Engineer: The target is a DcrB-related protein from Pasteurellaceae, possibly a single domain of it: MYLFNEGRLNIDTEQWQDKSIMLLANESGQSISISRDFIPWGMTFTEFAEREIASIGKQLTGYQELSRENLNVSNLECVLTEFKWRSPKAGIHQMTLLINYPSIVLMLTATCEGEMTEGQKSHLLAILTSFQTN

The starting minibinder is: PTEEERERRKRIVLEIINRLIREFLAVKSGGGTLAFVLFLPVVIGKYYLDPNVTDEQIEGLKKQAEEFIKKMKEFAKELEEKAKKQ

Structure prediction before any mutation:
């Protein structure tokens, strides 16, 4: 059974991988996205985070890292990375929280077009760090 | 813009989204998921859902998406080569 917010589908979860991405947006043009990945066998969470953050530096146009820190959220090991990059339409400012969740890595991202103000940054960070397990 | 122009532009962006998804799913190494999940929501939120996106902006997006796909494949290949040397 595959479970989602509104219900369930009779799918063999051994045969079907969850590639879902959740995207929430408000009228101010800010967004929160939620996605998942798996740590390859034999790789630590720290090694995984380093590999994936290196990939965004190679793949996102005009990438500029602003900060990176380790922290705990809901007693789970996390990495918070803040950065900017450029789309043809506008500059993009993101904060991503990588969460070492059992069996997966949760990736929670806040996105603004242009630069986040300090107030926007504080508010969006509070949303990301409000994460709690069920 | 007319409803027909908006619908045409939406279809072009959707084709870019579908191309990005197909190319990501074809990558076997598993590396680079973070970059993809940072890029794809921007394409959806800033292009697909924007009724005022222009043809010039979409053309820029096409070029950026092709470069993203190229670099994603290069990164995946680098990871495969590193795994073989261990």
């Amino acid at each position: 059974m595959y479970l989602f917010n509104e219900g369930r589908l009779n799918i063999d979860t051994e045969q079907w991988q969850d590639k879902s991405i959740m995207l929430l947006a408000n009228e101010s043009g800010q967004s929160i996205s939620i996605s998942r990945d798996f740590i390859p066998w034999g790789m630590t969470f720290t090694e995984f985070a380093e590999r994936e953050i290196a990939s965004i530096g190679k793949q996102l146009t005009g990438y500029q890292e602003l900060s990176r820190e380790n922290l705990n959220v809901s007693n789970l090991e996390c990495v918070l990375t803040e950065f900017k990059w450029r789309s043809p339409k506008a500059g993009i400012h993101q904060m991503t929280l990588l969460i070492n969740y059992p069996s997966i890595v949760l990736m929670l991202t806040a996105t603004c077009e242009g630069e986040m103000t300090e107030g926007q940054k504080s508010h969006l960070l509070a949303i990301l760090t409000s994460f709690q397990t069920n | 813009p007319t409803e027909e122009e908006r619908e045409r532009r939406k279809r072009i962006v959707l084709e870019i989204i579908n191309r990005l998804i197909r190319e990501f799913l074809a990558v076997k190494s598993g590396g680079g998921t973070l970059a993809f999940v940072l890029f794809l929501p921007v394409v959806i939120g800033k292009y697909y859902l924007d009724p005022n996106v222009t043809d010039e902006q979409i053309e820029g997006l096409k070029k950026q998406a092709e470069e993203f796909i190229k670099k994603m494949k290069e990164f995946a290949k680098e990871l495969e080569e590193k795994a073989k040397k261990q």

Analyst: All structures and binding outcomes here are computed predictions, not measurements.

Engineer: We begin with L38A. The binder's Leu38, in helix 2, packs against target Ile56, Leu60, Phe83, Gln94 and Thr109.

Analyst: It ranks about the same, so the start remains the working design. Alanine keeps only the Phe83 packing and a backbone hydrogen bond to Gln94, suggesting leucine's bulk is dispensable.

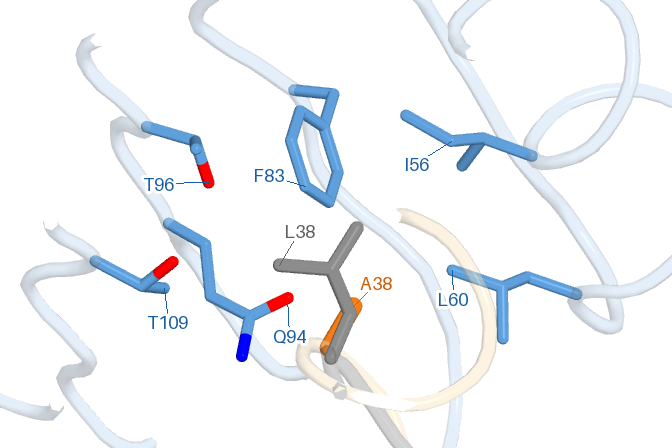
L38A near target Ile56, Leu60 and Phe83, with the old side chain gray, the new one orange and target residues blue. Dashes in these pictures mark polar contacts in a single prediction; the text counts only contacts that most of the models share.

Engineer: What about L38T, replacing that same leucine?

Analyst: Predicted affinity increases, and the working design takes Thr38. It has the same target partners as alanine, so contacts don't explain the gain, though a small branched side chain may fit better.

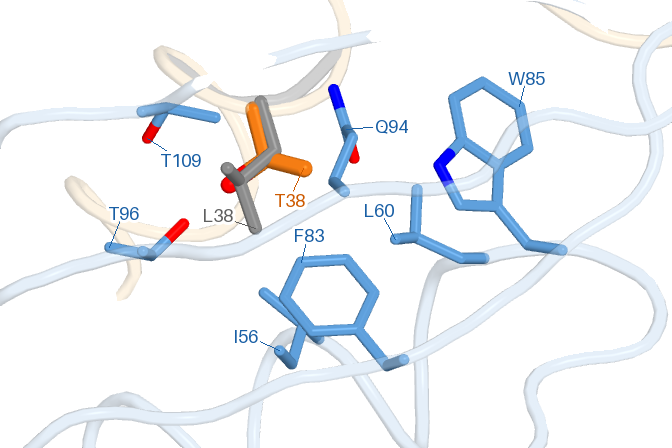
L38T with target Phe83, Trp85 and Gln94.

Engineer: Next come L61A and K71R in helix 3. Leu61 grazes target Pro88, and Lys71 rests on target Gln59.

Analyst: The pair ranks worse and is dropped. Both positions keep their partners, leaving the cause unclear.

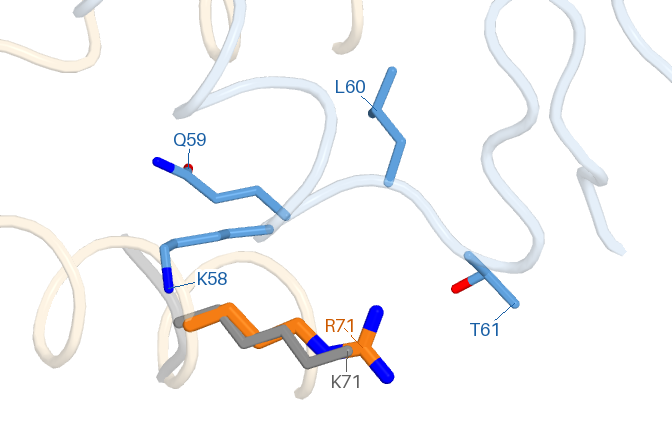
K71R beside target Gln59 and Leu60.

Engineer: And G45T with Y47F, in helix 2? Gly45 hardly reaches target Leu23. Tyr47 packs against target Ser87 and Lys89 and hydrogen-bonds to both.

Analyst: This is expected to be a stronger binder, and both swaps stay. Thr45 packs on Leu23, while Phe47 gives up the hydrogen bonds and lies against Ser87, Pro88 and Lys89. Added nonpolar contact may help, through either swap or both.

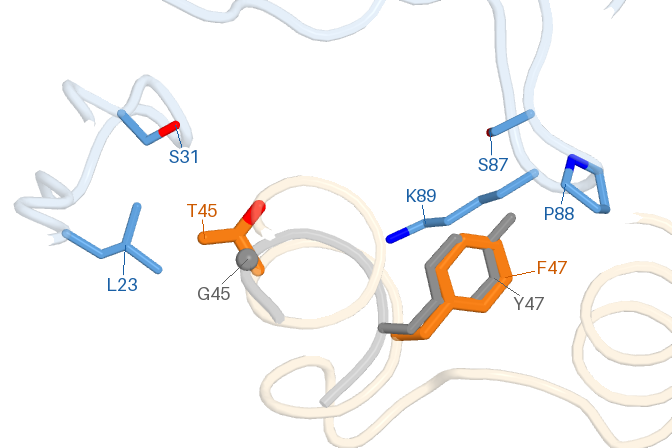
G45T and Y47F with target Leu23, Ser87, Pro88 and Lys89.

Engineer: Now G32T and M72Y. Loop residue Gly32 makes a backbone hydrogen bond to target Glu52; Met72, in helix 3, brushes target Gln59.

Analyst: The calculation disfavors them, so neither stays. Thr32 bonds to target Asp37 instead, and binder Thr33 and Leu34 also lose their backbone bonds to Glu52. The turn into helix 2 may need glycine's flexibility, though Tyr72 could contribute.

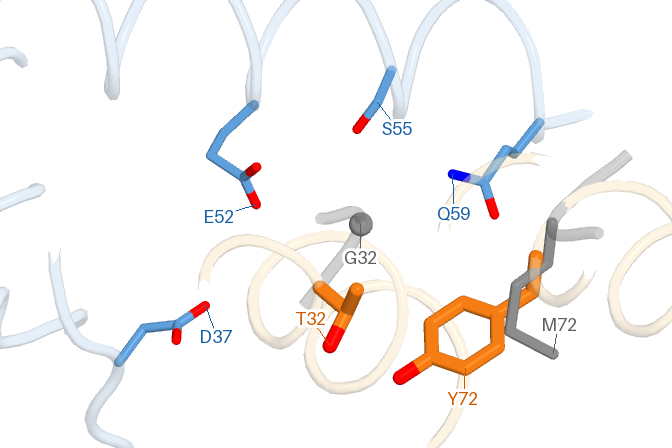
G32T and M72Y with target Asp37, Glu52 and Gln59.

Engineer: How do L25K and G31A fare? Leu25, in helix 1, touches target Lys19, and loop residue Gly31 skims target Arg51 and Glu52.

Analyst: The ranking holds level, and the working design is unchanged. Lys25 has no lasting target contact and Ala31 remains peripheral, so the Lys19 contact looks expendable.

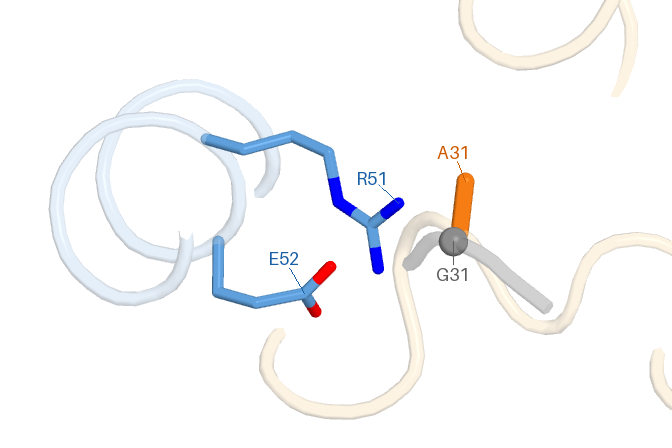
G31A near target Arg51 and Glu52.

Engineer: Take T45N, where threonine packs on target Leu23.

Analyst: Predicted affinity is essentially unchanged, and Thr45 stays. Asparagine only brushes target Leu23, Ala25, Gly29 and Ser31, so close packing here seems optional. That hints, without proving it, that Phe47 mattered more in the earlier pair.

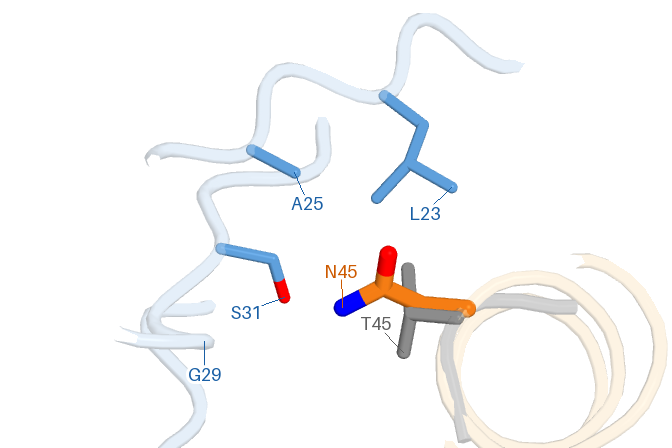
T45N with target Leu23, Ala25, Gly29 and Ser31.

Engineer: This round combines T38I and F68W. Thr38 touches target Phe83 and Gln94; Phe68, in helix 3, covers target Gln59 and Leu60.

Analyst: It is expected to be a weaker binder and is set aside. Ile38 adds target Ile56, Leu60 and Trp85, while Trp68 hydrogen-bonds to Gln59 but leaves Leu60. Binder Thr33 and Leu34 lose their backbone bonds to target Glu52, so the added bulk may shift the helix.

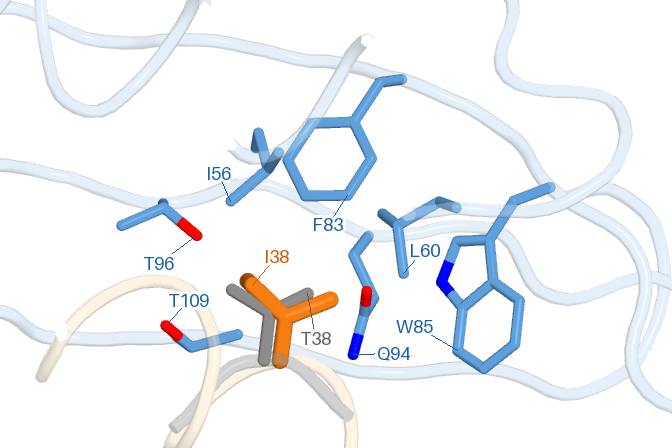
T38I among target Ile56, Leu60, Phe83, Trp85 and Gln94.

Engineer: Consider L34K and L79P. Leu34, early in helix 2, packs on target Glu52, Ile53, Ile56 and Met107. Leu79, in helix 3, meets target Arg51.

Analyst: Predicted affinity decreases sharply, and both are discarded. Lys34 forms a salt bridge with target Asp37 but leaves both isoleucines, while Pro79 still touches Arg51. A charge in a hydrophobic patch and a helix-breaking proline are both plausible causes.

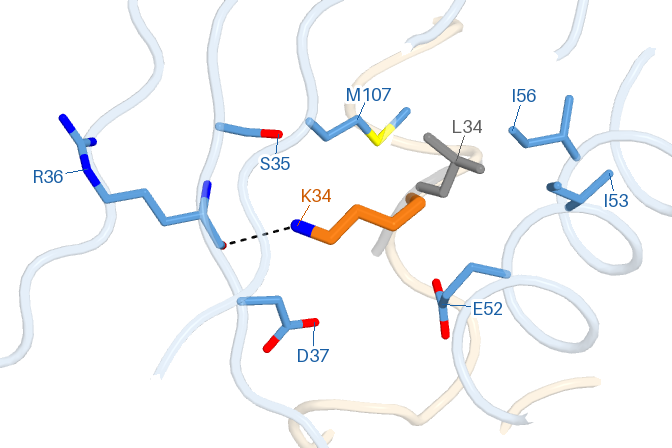
L34K with target Asp37, Glu52, Ile53, Ile56 and Met107.

Engineer: What of F75R? Phe75, in helix 3, lies against target Ser55 and Lys58.

Analyst: The calculation shows no real preference, so Phe75 remains. Arginine hydrogen-bonds to Ser55 and the target's Arg51 backbone, perhaps offsetting the cost of placing its positive charge near Lys58.

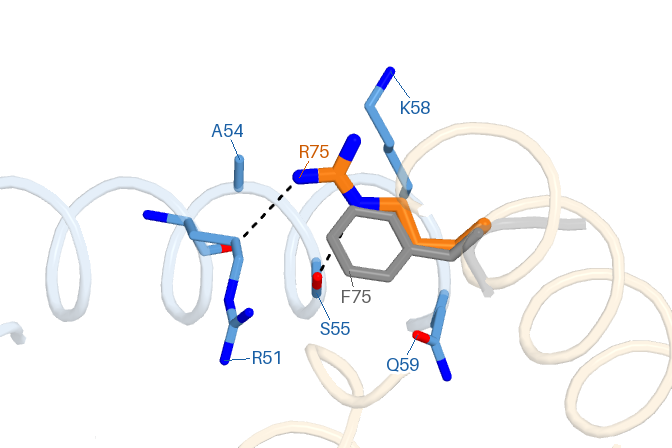
F75R with target Arg51, Ser55 and Lys58.

Engineer: Then F24R and P41T. Phe24, in helix 1, has no stable target contact, and Pro41, in helix 2, barely reaches target Leu23 and Ser33.

Analyst: The calculation favors this pair, and both enter the working design. Thr41 packs on Leu23, while binder Thr38 gains target Trp85 and loses its backbone bond to target Gln94. Removing a mid-helix proline may let the helix settle, though Arg24, still without steady contact, could help indirectly.

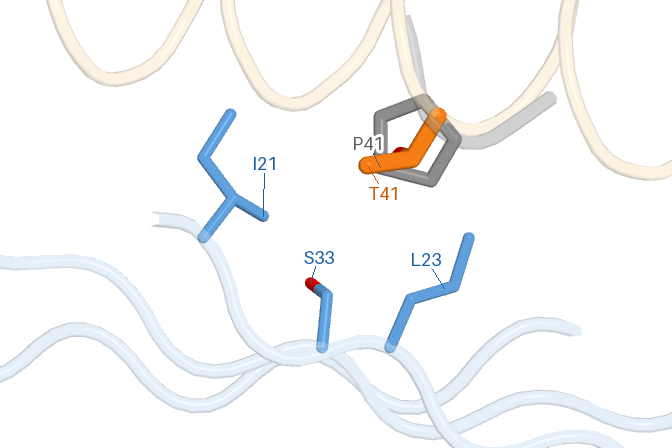
P41T with target Ile21, Leu23 and Ser33.

Engineer: And L40K? Leu40, in helix 2, just grazes target Ile21.

Analyst: It ranks worse, so leucine stays. Lysine grazes Ile21 too, and the contacts offer no explanation. Leucine may support the binder's own fold.

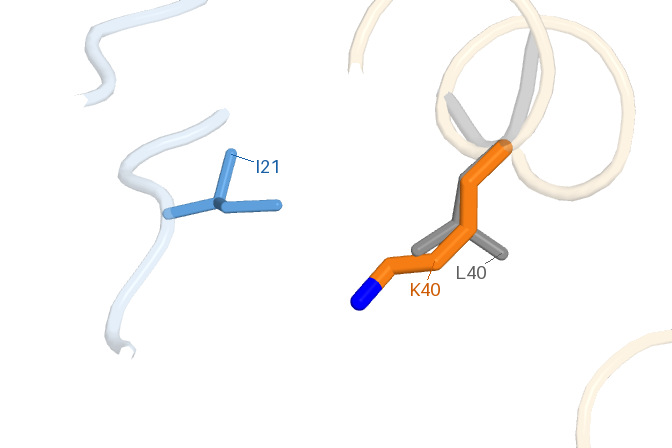
L40K beside target Ile21.

Engineer: Now F39V with K71H. Phe39, in helix 2, packs on target Leu60 and Trp85, and Lys71 on target Gln59.

Analyst: This is expected to be a much weaker binder, and neither swap is kept. His71 retains Gln59, but Val39 scarcely reaches either partner, and binder Ala35 lifts off the target helix. Losing the aromatic ring is the likelier cause, though it isn't isolated.

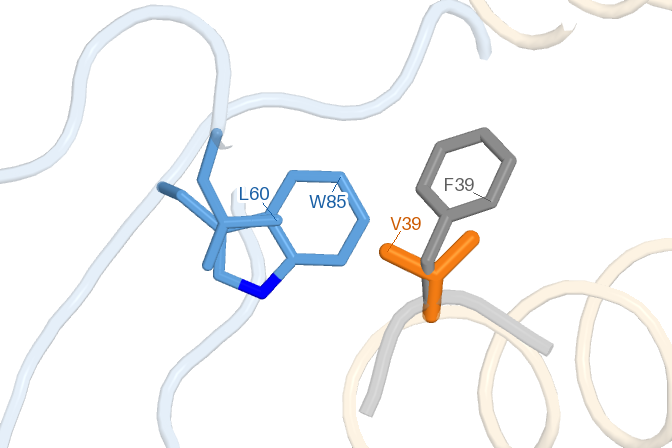
F39V with target Leu60 and Trp85.

Engineer: How about G32F and L61E? Gly32 has its backbone bond to target Glu52, and Leu61 lightly touches target Pro88.

Analyst: They rank far worse and are dropped. Phe32 meets target Lys19, and both it and binder Thr33 lose their Glu52 bonds. Glu61 packs on Pro88 as binder Phe47 leaves it. The turn again seems disturbed, though losing Leu61 may also cost.

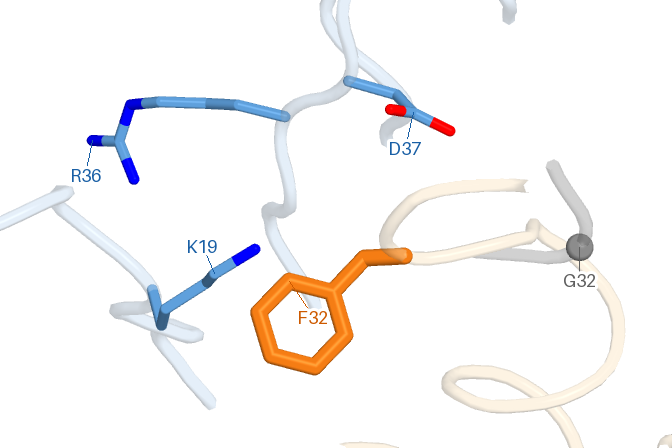
G32F near target Lys19, Arg36 and Asp37, with the old binder laid onto the new pose.

Engineer: Next are V42I and K46P, in helix 2. Val42 packs on target Trp85 and Ile92. Lys46 hydrogen-bonds to the target's Gly29 backbone and, through its own backbone, to target Lys89.

Analyst: Predicted affinity falls, so the working design stands. Ile42 keeps both partners; Pro46 keeps Lys89 and trades Gly29 for target Glu113. Proline may strain the helix, or isoleucine may crowd its site.

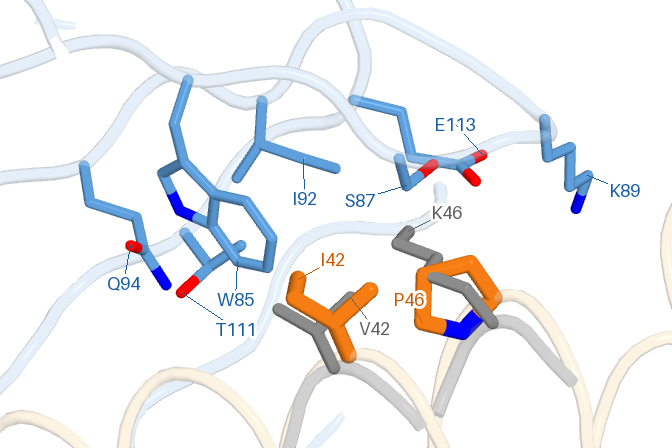
V42I and K46P with target Trp85, Lys89, Ile92 and Glu113.

Engineer: What happens with V37K and F75L? Val37, in helix 2, touches target Ile21 and Ser35. Phe75 now spans target Arg51, Ser55 and Lys58.

Analyst: The pair is disfavored by the calculation and left out. Lys37 adds target Met107 and a bond to the target's Arg36 backbone, but brings charge into nonpolar surroundings. Leu75 keeps only Ser55. Either change could be responsible.

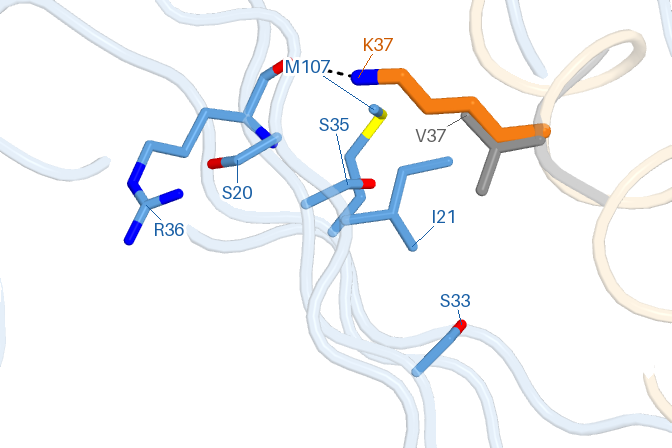
V37K with target Ile21, Ser35, Arg36 and Met107.

Engineer: And F75V with E78W? Phe75 has those same partners, and Glu78, also in helix 3, forms a salt bridge with target Lys58.

Analyst: That version ranks worse and isn't carried forward. Val75 touches Lys58 and target Gln59 but leaves Arg51 and Ser55, and Trp78 merely packs on Lys58. Shorter reach and lost charge pairing may both matter.

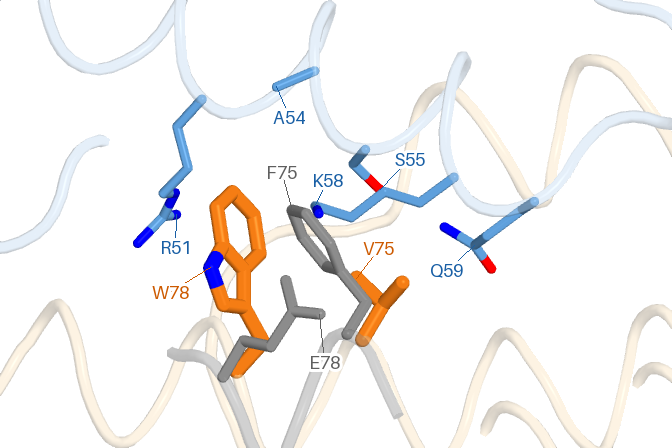
F75V and E78W with target Arg51, Ser55, Lys58 and Gln59.

Engineer: Consider F47I and Q57F. Phe47 lies along target Ser87, Pro88 and Lys89, and Gln57, in helix 3, touches that lysine.

Analyst: Predicted affinity decreases, and both are dropped. Phe57 packs on Pro88 and Lys89, but Ile47 has no steady target contact, and binder Lys46 loses its hydrogen bonds. A ring at 57 apparently doesn't substitute for one at 47.

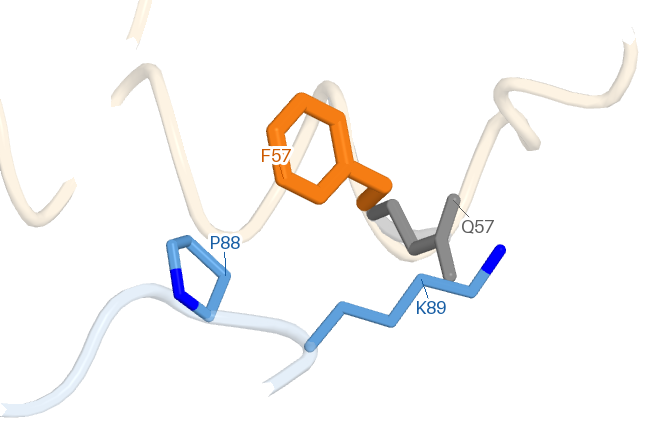
Q57F with target Pro88 and Lys89.

Engineer: What about K46S and F68H? Lys46 bonds to target Gly29 and Lys89, while Phe68 packs on target Gln59 and Leu60.

Analyst: They rank about level with the working design, which stays. Ser46 keeps the Lys89 bond and trades Gly29 for a hydrogen bond to target Glu113; His68 only brushes its partners. Both positions may be tolerant, or the effects may cancel.

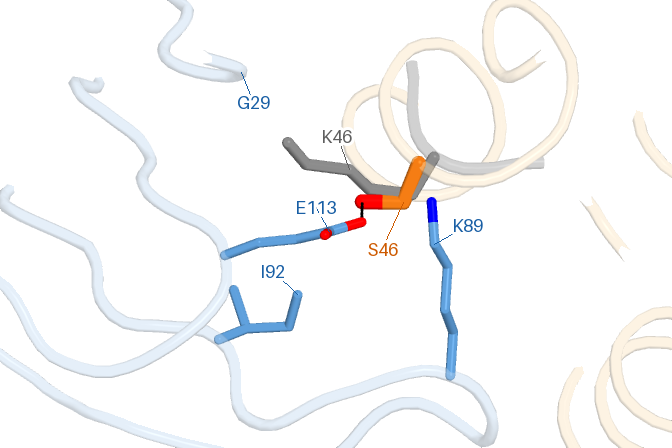
K46S with target Gly29, Lys89 and Glu113.

Engineer: Which design comes out best overall?

Analyst: The one carrying F24R, L38T, P41T, G45T and Y47F. It ranks far better than the start, with a confidently predicted interface: PTEEERERRKRIVLEIINRLIRERLAVKSGGGTLAFVTFLTVVITKFYLDPNVTDEQIEGLKKQAEEFIKKMKEFAKELEEKAKKQ

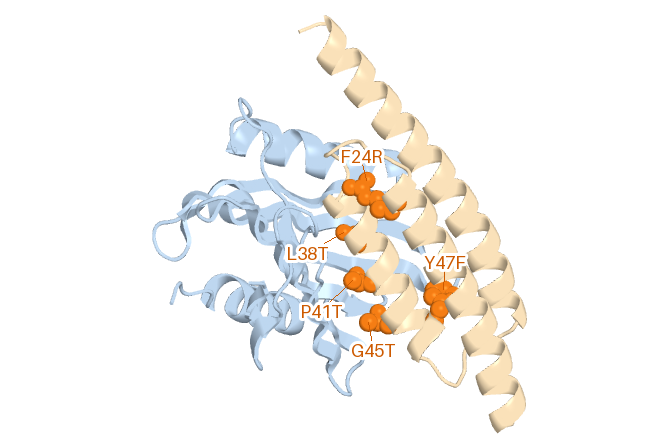
The final complex, with the target pale blue, the binder pale orange and side chains that differ from the start as orange spheres.

Engineer: So what does this target want from a binder?

Analyst: The predictions favor a largely nonpolar helix 2, with Leu34 against target Ile56 and Met107, Val37 against Ile21, Phe39 against Leu60 and Trp85, and Val42 against Trp85 and Ile92. Binder position 38 does best with a compact threonine by target Phe83. Threonines at 41 and 45 cover target Leu23, though 45 also accepts asparagine, and an aromatic ring at 47 suits the target's Ser87 to Lys89 stretch.

At the edges, they favor binder Gly32 in a turn whose backbone bonds to target Glu52, a long side chain such as phenylalanine or arginine at 75, and Glu78 opposite target Lys58. They disfavor lysine at binder positions 34, 37 and 40, proline within the helices, larger residues at 32, and losing the rings at 39 or 47. Most of these preferences come from paired swaps, so they remain inferences, and extra contacts alone don't reliably raise predicted affinity.